# A nanobody at the surface of a phosphotransferase IIB subunit

The surface covered by this nanobody joined a glycine-containing loop, the helix that follows it, and a neighbouring patch of leucine and threonine side chains. It belonged to a bacterial phosphotransferase system lactose/cellobiose-specific IIB subunit.

Target sequence: MKKILVACGTGMATSTMISEKIKGILEEKGIDCVINQCILSEIASNASNVDLIVTSMRVDEEYNAPVLLGTAFLTGINEEEATEKLLEILS

Starting nanobody (VHH): QVQLQESGGGLVQAGGSLRLSCAASGSTLIVYVTGWYRQAPGKQRELVAVINRGFSVYADSVKGRFTISRDNAKNTVYLQMDSLRPEDTAVYYCNAEIFGEEEEEYWGQGTQVTVSS

Co-folded model of the target and the binder:
């Protein structure tokens, strides 16, 4: 069971879209996951014991889990590379 | 600066249909995650449907009954609402979000949908 935190600036719609894209990818690969959402300012308090943090914008802080920029899942630009990195981190 | 204008709300009998429209001015909706929220009296605003680049996500309560679509030429997002139920009664709000370095969020004024039993 992989634990993923999706963090965005203000909107629920963007983080929901990213979450559903990731869920679809992992489901296709047979990887069980739990996805939680938070705002960017809450990452540190929500990042304990997670396997991956996915963000809607670049963050400079380091956390106890890898950080992946999730905008590729929204734009489609470099989505293959983002998918490969997602799977590499969660393998 | 984006301005959103909803239309298409009204009174309809249960089982009926309505089509909501959200016309945007000031910028193209292509660069946005665009969707619909609703708020019933005494309840929190909830996400109904959202669309980005042909990918759509729906709340469980409306799956199979509501369809979101976008017409890029008209810069307009639609919500087709079929098989309406009294519990769908709410003010429906259009929302547009830009993501990345310049996260911005815009809301329409809302349009009332009332479904009579």
């Amino acid at each position: 069971m992989k634990k993923i935190l999706v963090a965005c600036g203000t909107g629920m719609a963007t983080s929901t879209m990213i979450s559903e894209k990731i869920k679809g990818i992992l489901e296709e690969k047979g990887i069980d996951c739990v996805i939680n959402q938070c705002i960017l300012s809450e990452i540190a308090s929500n990042a304990s014991n997670v396997d991956l943090i996915v963000t809607s914008m670049r963050v400079d802080e380091e956390y106890n889990a890898p950080v992946l920029l999730g905008t590729a899942f929204l734009t489609g630009i470099n989505e293959e590379e983002a998918t490969e990195k997602l799977l590499e981190i969660l393998s | 600066q984006v301005q959103l204008q909803e239309s298409g709300g009204g009174l309809v009998q249960a089982g009926g249909s309505l089509r909501l429209s959200c016309a945007a001015s000031g910028s193209t909706l292509i660069v946005y995650v665009t969707g619909w929220y609703r708020q019933a009296p005494g309840k929190q605003r909830e996400l109904v449907a959202v669309i980005n680049r042909g990918f759509s996500v729906y709340a469980d309560s409306v799956k199979g009954r509501f369809t979101i679509s976008r017409d890029n030429a008209k810069n307009t997002v639609y919500l087709q609402m079929d098989s309406l139920r009294p519990e769908d009664t709410a003010v429906y709000y259009c929302n547009a979000e830009i993501f990345g370095e310049e996260e911005e969020e815009y809301w329409g004024q809302g349009t009332q949908v009332t479904v009579s039993s």

Residues were numbered sequentially along each chain, without an antibody scheme. Initially, the binder's CDR3 lay against target Gly9, Thr10 and Gly11 and the helix start at Ala13 and Thr14, while CDR2 reached target Met17, Glu20 and Lys21. Both loops touched target Leu74 and Thr75.

Every binding outcome, like every structure, came from a prediction of the interface rather than a measurement. Each step made swaps in the template, the best design so far, and these were carried forward only if predicted binding improved.

## The helix face and the loop beside it

The first step, p.Asn52Phe/p.Phe55Arg, raised predicted affinity and became the template. Binder Phe52 kept the asparagine's contact with target Met17 and added Leu74, which binder Val33 now also reached. Binder Arg55 gave up the phenylalanine's packing against target Lys21 but hydrogen-bonded to the Met17 backbone. Binder Arg53 lost both its closeness to the like-charged target Lys21 and its bonds to the target backbone. Better hydrophobic cover or less repulsion may have helped, though neither swap was isolated.

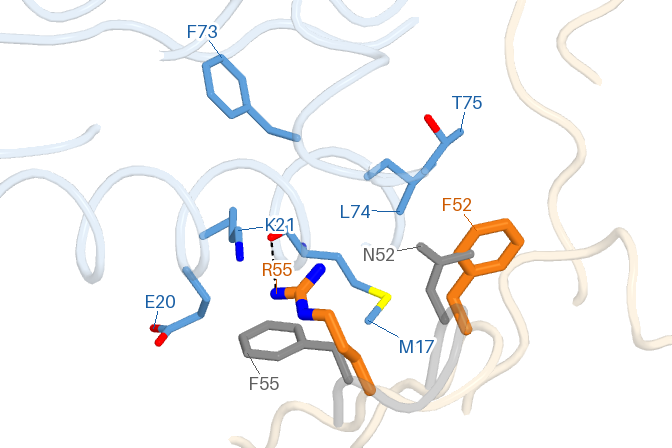
The swaps p.Asn52Phe/p.Phe55Arg, with old side chains in gray, new ones in orange, and target residues including Met17, Lys21 and Leu74 in blue. Each close-up shows one of several predicted models, with close polar atoms joined by dashes; the text counts only contacts that most of the models share.

With p.Ser56Leu/p.Glu103Thr, computed binding went down. Binder Glu103 had hydrogen-bonded to target Ser56 and the Gly9 backbone while resting against Met57; the shorter threonine merely lay against Gly9. Binder position 56 only grazed target Met17 either way, so the lost polar contacts seemed the likelier cause.

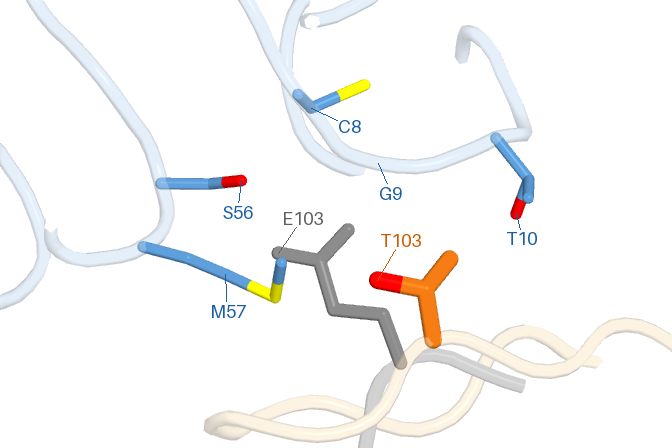
The swap p.Glu103Thr beside target Gly9, Ser56 and Met57.

Predicted affinity fell steeply after p.Val57Arg/p.Glu105Pro. Binder Arg57 met target Glu20 as valine had, forming no salt bridge, while binder Arg55 lost its hold on target Met17 and approached Lys21. Binder Pro105 hardly reached the target. Crowded positive charge or a proline-constrained CDR3 could each have contributed.

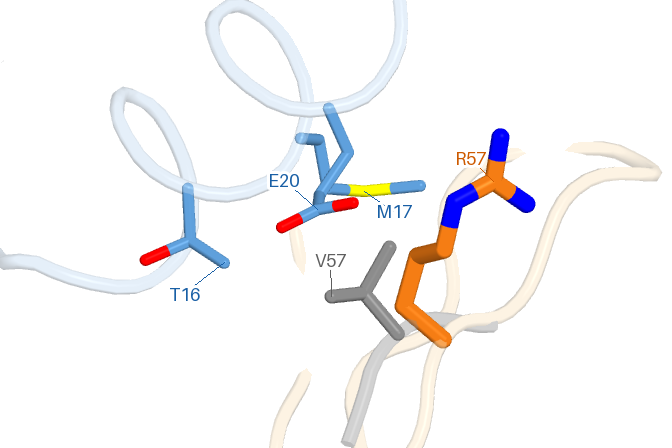
The swap p.Val57Arg with target Thr16, Met17 and Glu20.

The step p.Phe99His/p.Gly100Met was predicted to be harmless, without earning a place in the template. Binder Phe99 had covered target Thr71, Leu74 and Thr75, whereas histidine settled against Thr14. Binder Met100 picked up target Thr71, perhaps offsetting part of the loss.

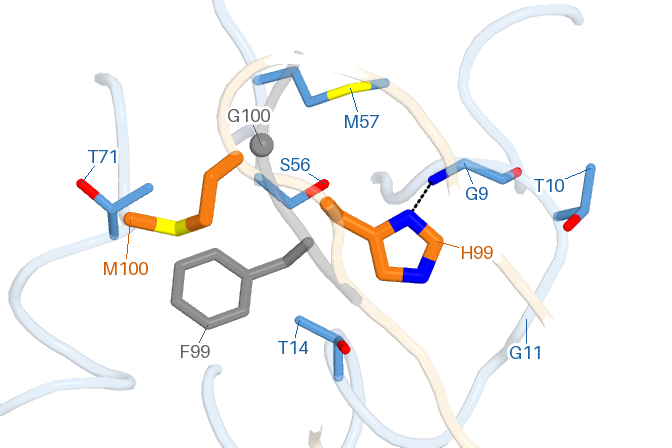
The swaps p.Phe99His/p.Gly100Met near target Thr14, Ser56 and Thr71.

For p.Glu97Leu/p.Gly100Val, predicted affinity was far lower. Binder Glu97 had hydrogen-bonded to the backbone of target Ala13 and Thr14 and to the Thr14 side chain, while binder Gly100 made only glancing contact. The variant could not be placed reliably. A helix start exposes backbone NH groups that suit a carboxylate, and leucine probably left them unsatisfied.

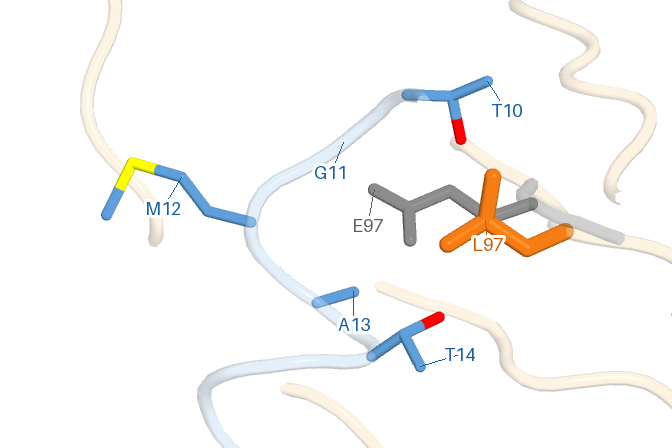
The swap p.Glu97Leu at target Gly11, Ala13 and Thr14.

## The hydrophobic patch and its polar neighbours

The pair p.Phe52Ile/p.Glu104His was predicted to be harmful. Binder Ile52 still touched target Met17 and Leu74, and binder His104 just brushed target Thr10. Binder Arg55 gained a bond to the target Leu74 backbone but drew near the like-charged Lys21. These contacts offered no clear explanation.

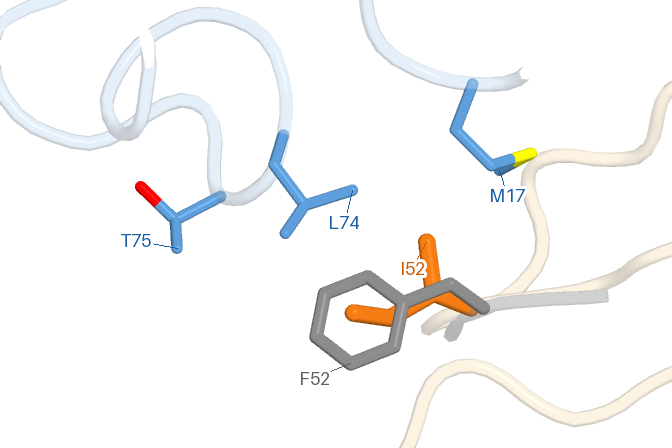
The swap p.Phe52Ile against target Met17, Leu74 and Thr75.

Computed binding held about level with p.Phe99Asp/p.Glu105Asp, and the template stood. Binder Asp99 left the patch around target Leu74 and hydrogen-bonded to the Gly9 and Thr10 backbone and the Thr10 and Ser56 side chains. Binder position 105 stayed marginal. Polar bonding in the loop apparently compensated for the lost aromatic packing.

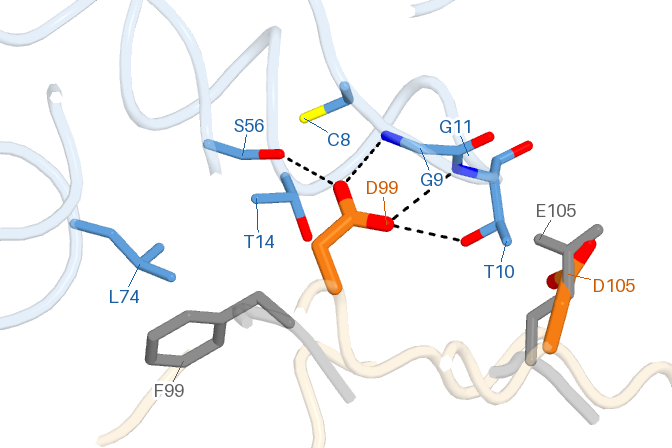
The swaps p.Phe99Asp/p.Glu105Asp with target Gly9, Thr10, Ser56 and Leu74.

After p.Val50Phe/p.Glu103Ile, computed binding went down sharply. Binder Phe50 added target Thr16 to its contacts with Ala13 and Met17, but the nanobody shifted, and its Val33 and Leu47 lost packing. Binder Ile103 exchanged the glutamate's hydrogen bonds for contact with target Thr14, Ser56, Thr71 and Leu74. Excess bulk, the missing carboxylate or both may have displaced the binder.

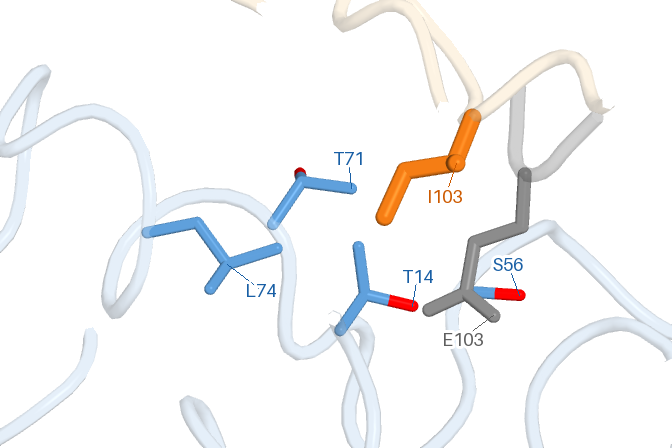
The swap p.Glu103Ile near target Thr14, Ser56, Thr71 and Leu74, with the old binder laid onto the new pose.

## Along the helix from Met12 to Glu20

Predicted affinity rose with p.Val31Glu/p.Val57Tyr, and both swaps entered the template. Binder Tyr57 spanned target Thr16 and Glu20, a helical turn apart, where valine had reached only Glu20. Binder Arg55 gained a bond to the target Leu74 backbone, although binder Phe52 lost target Met17. Since binder position 31 made no lasting contact, the broad tyrosine ring was the more plausible contributor.

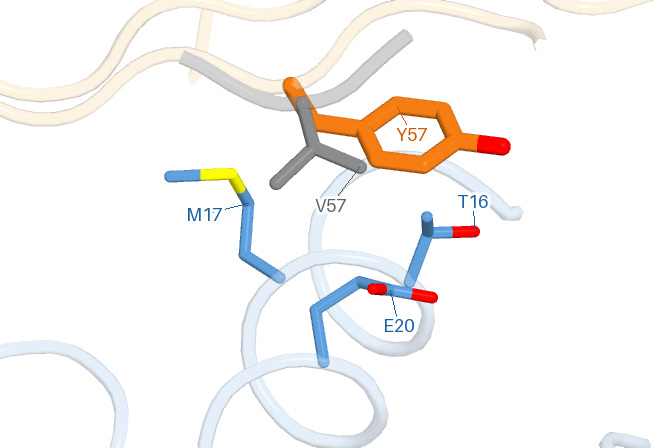
The swap p.Val57Tyr alongside target Thr16, Met17 and Glu20.

The step p.Tyr57Met/p.Glu97Arg was predicted to be very harmful. No dependable binding arrangement emerged, so new contacts could not be read. Besides removing the tyrosine ring, the step put a positive charge where binder Glu97 had capped the backbone of target Met12, Ala13 and Thr14, presumably a poor match for the positive end of a helix.

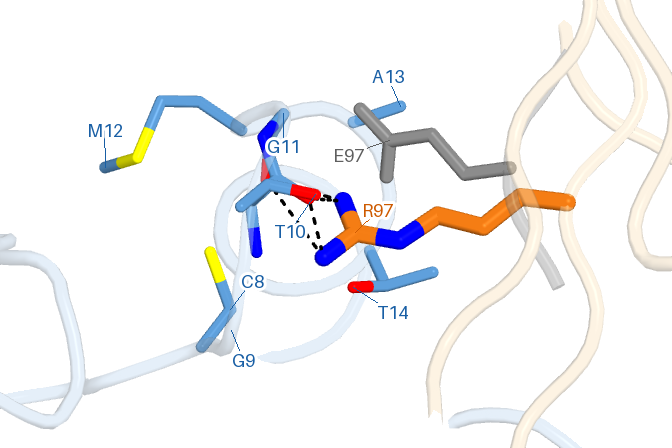
The swap p.Glu97Arg by target Met12, Ala13 and Thr14.

With p.Val50Met/p.Glu97Val, predicted affinity fell a long way. Binder Val50 had fitted against target Ala13 and Met17, but this variant's position on the target was uncertain. Valine at binder position 97 could not accept the glutamate's hydrogen bonds, which again suggested a need for the helix cap, although the methionine may have shared the blame.

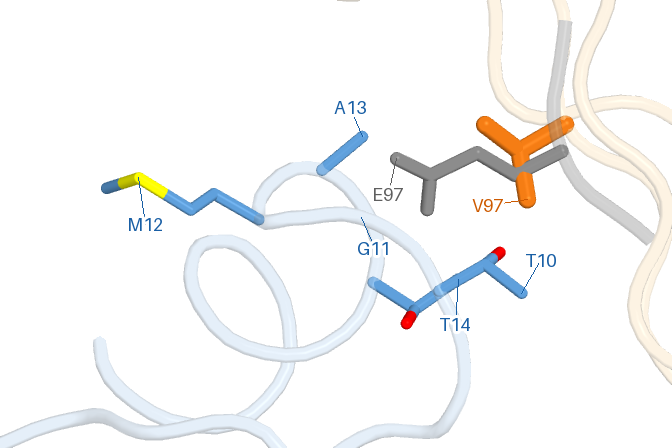
The swap p.Glu97Val with target residues Thr10 through Thr14.

## The rim at Lys21 and Glu79, and the Gly9 loop

Computed binding went up with p.Thr28Leu/p.Ser56Phe, which became the template. Binder Leu28 had no persistent target contact, and binder Phe56 skimmed target Met17 as serine had. Neighbouring binder Arg55, however, traded its bond to the target Met17 backbone for a salt bridge with Glu79, despite nearing Lys21. The benefit may therefore have been indirect, through the positioning of CDR2.

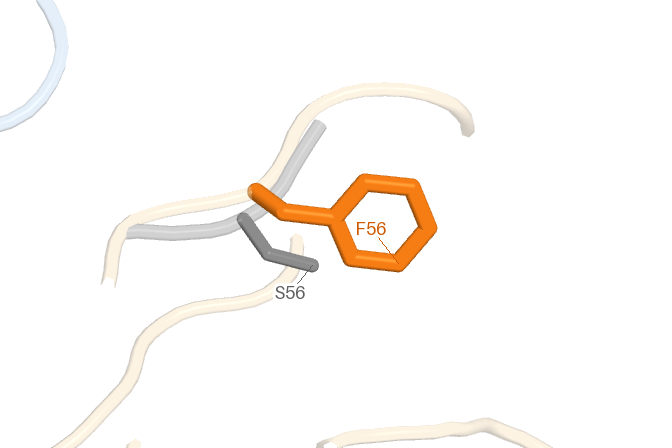
The swap p.Ser56Phe on the binder, with no target residue close enough to be drawn.

Predicted affinity was much lower for p.Arg55Val/p.Glu104Tyr. Binder Val55 rested on target Met17, without the arginine's salt bridge to Glu79 or its bond to the Leu74 backbone. Binder position 104 scarcely met target Thr10 before or after, pointing to the lost arginine as the probable cause.

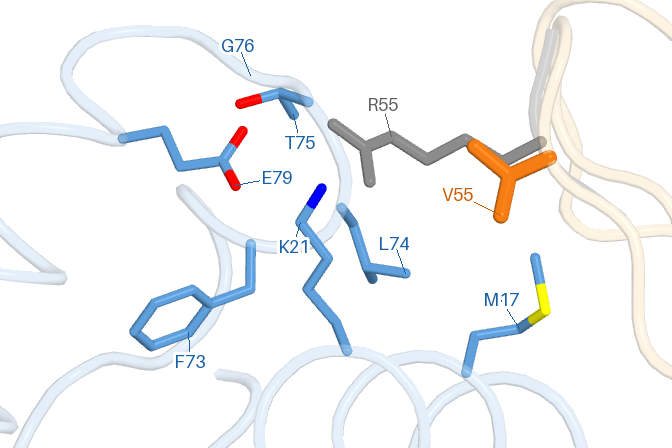
The swap p.Arg55Val among target Met17, Lys21, Leu74 and Glu79.

The combination p.Glu97Leu/p.Glu103Tyr sent computed binding far down. It removed both the carboxylate at the target's helix start and the one bonded to target Gly9 and Ser56. The complex could not be modelled with confidence, consistent with these glutamates anchoring CDR3.

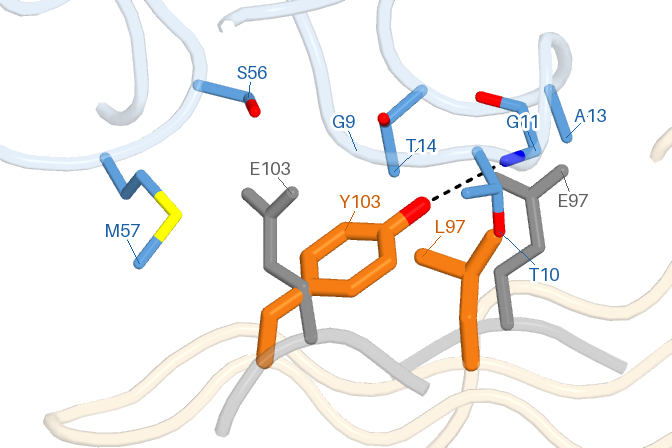
The swaps p.Glu97Leu/p.Glu103Tyr near target Gly9, Ala13, Thr14 and Ser56.

Following p.Arg55Leu/p.Phe56Trp, predicted affinity fell. Binder Leu55 lay against target Met17 and Leu74, while binder Trp56 remained at the fringe of the interface. Leucine found more hydrophobic contact than valine had, which might explain the milder loss, but it apparently could not replace the arginine's polar bonds.

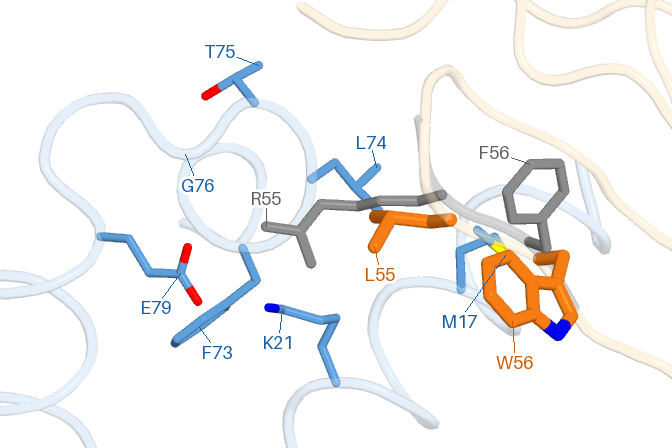
The swaps p.Arg55Leu/p.Phe56Trp with target Met17, Leu74 and Glu79.

## The edges at Thr10 and Glu20

The step p.Ile30Ser/p.Glu105Gln left predicted affinity essentially unchanged and was not kept. Binder Gln105 preserved the packing against target Thr10 and added a hydrogen bond to its backbone, while binder position 30 had no stable contact. The new bond may have done little more than replace one to water.

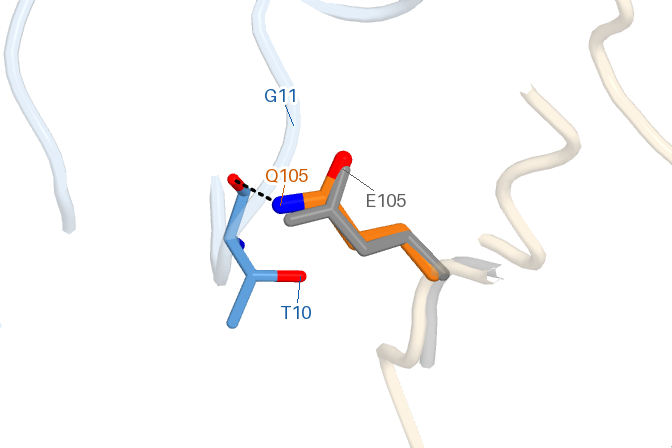
The swap p.Glu105Gln beside target Thr10 and Gly11.

Computed binding went down for p.Tyr57Glu/p.Glu105Ser. Binder Glu57 lost target Thr16 and placed a negative charge beside Glu20. Binder Ser105 kept only faint contact with target Thr10, and binder Arg55 lost its salt bridge to target Glu79. Repulsion and lost contacts could both have mattered.

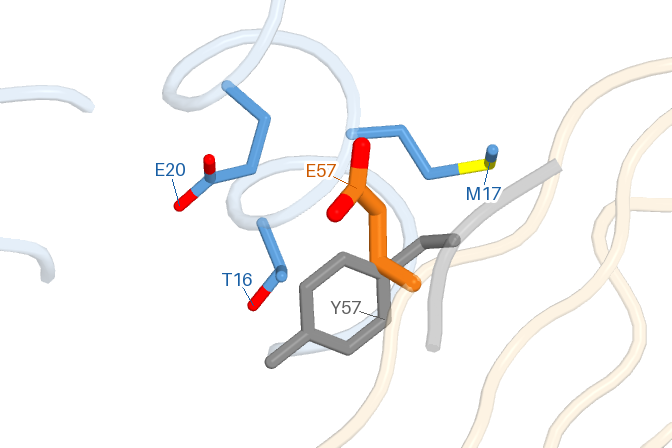
The swap p.Tyr57Glu near target Thr16, Met17 and Glu20.

The pair p.Arg53Thr/p.Tyr57Ser lowered predicted affinity. Binder Ser57 hydrogen-bonded to target Glu20 but lacked the ring's packing across Thr16 and Glu20. Binder Arg53 had only a light touch on target Thr75 to lose, so the missing ring seemed the better explanation.

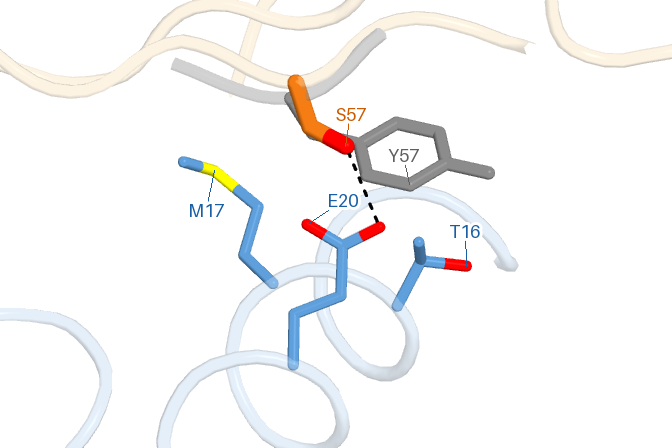
The swap p.Tyr57Ser with target Thr16, Met17 and Glu20.

## The interface as a whole

The best design was the template carrying p.Thr28Leu/p.Val31Glu/p.Asn52Phe/p.Phe55Arg/p.Ser56Phe/p.Val57Tyr. Its predicted affinity was far higher than the starting nanobody's, and its interface was modelled with moderate confidence.

Final nanobody: QVQLQESGGGLVQAGGSLRLSCAASGSLLIEYVTGWYRQAPGKQRELVAVIFRGRFYYADSVKGRFTISRDNAKNTVYLQMDSLRPEDTAVYYCNAEIFGEEEEEYWGQGTQVTVSS

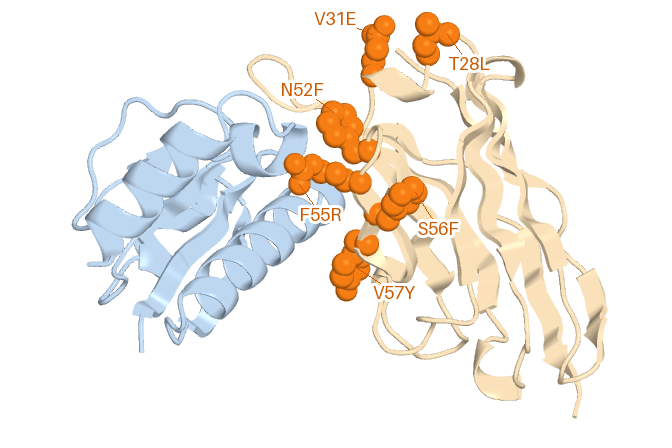
The whole final complex, with the target in pale blue, the binder in pale orange, and side chains that differ from the start as orange spheres.

Because swaps always came in pairs, preferences at single positions remained inferences. In CDR3, the predictions favored binder Glu97 as a cap for the target's helix start, and binder Glu103 as a partner for target Gly9 and Ser56. Binder position 99 tolerated histidine or aspartate, and position 105 aspartate or glutamine.

In CDR2, the predictions favored a compact Val50 against target Ala13 and Met17, an aromatic binder Phe52 on target Leu74, and a broad binder Tyr57 across target Thr16 and Glu20. They also favored a long, positive binder Arg55, with Phe56 beside it, reaching target Glu79 and the Leu74 backbone.

The changes to avoid in the binder, by these predictions, were removal of the carboxylate at 97 or 103, extra bulk at 50, a hydrophobic replacement at 55, a small or charged side chain at 57, and possibly proline at 105.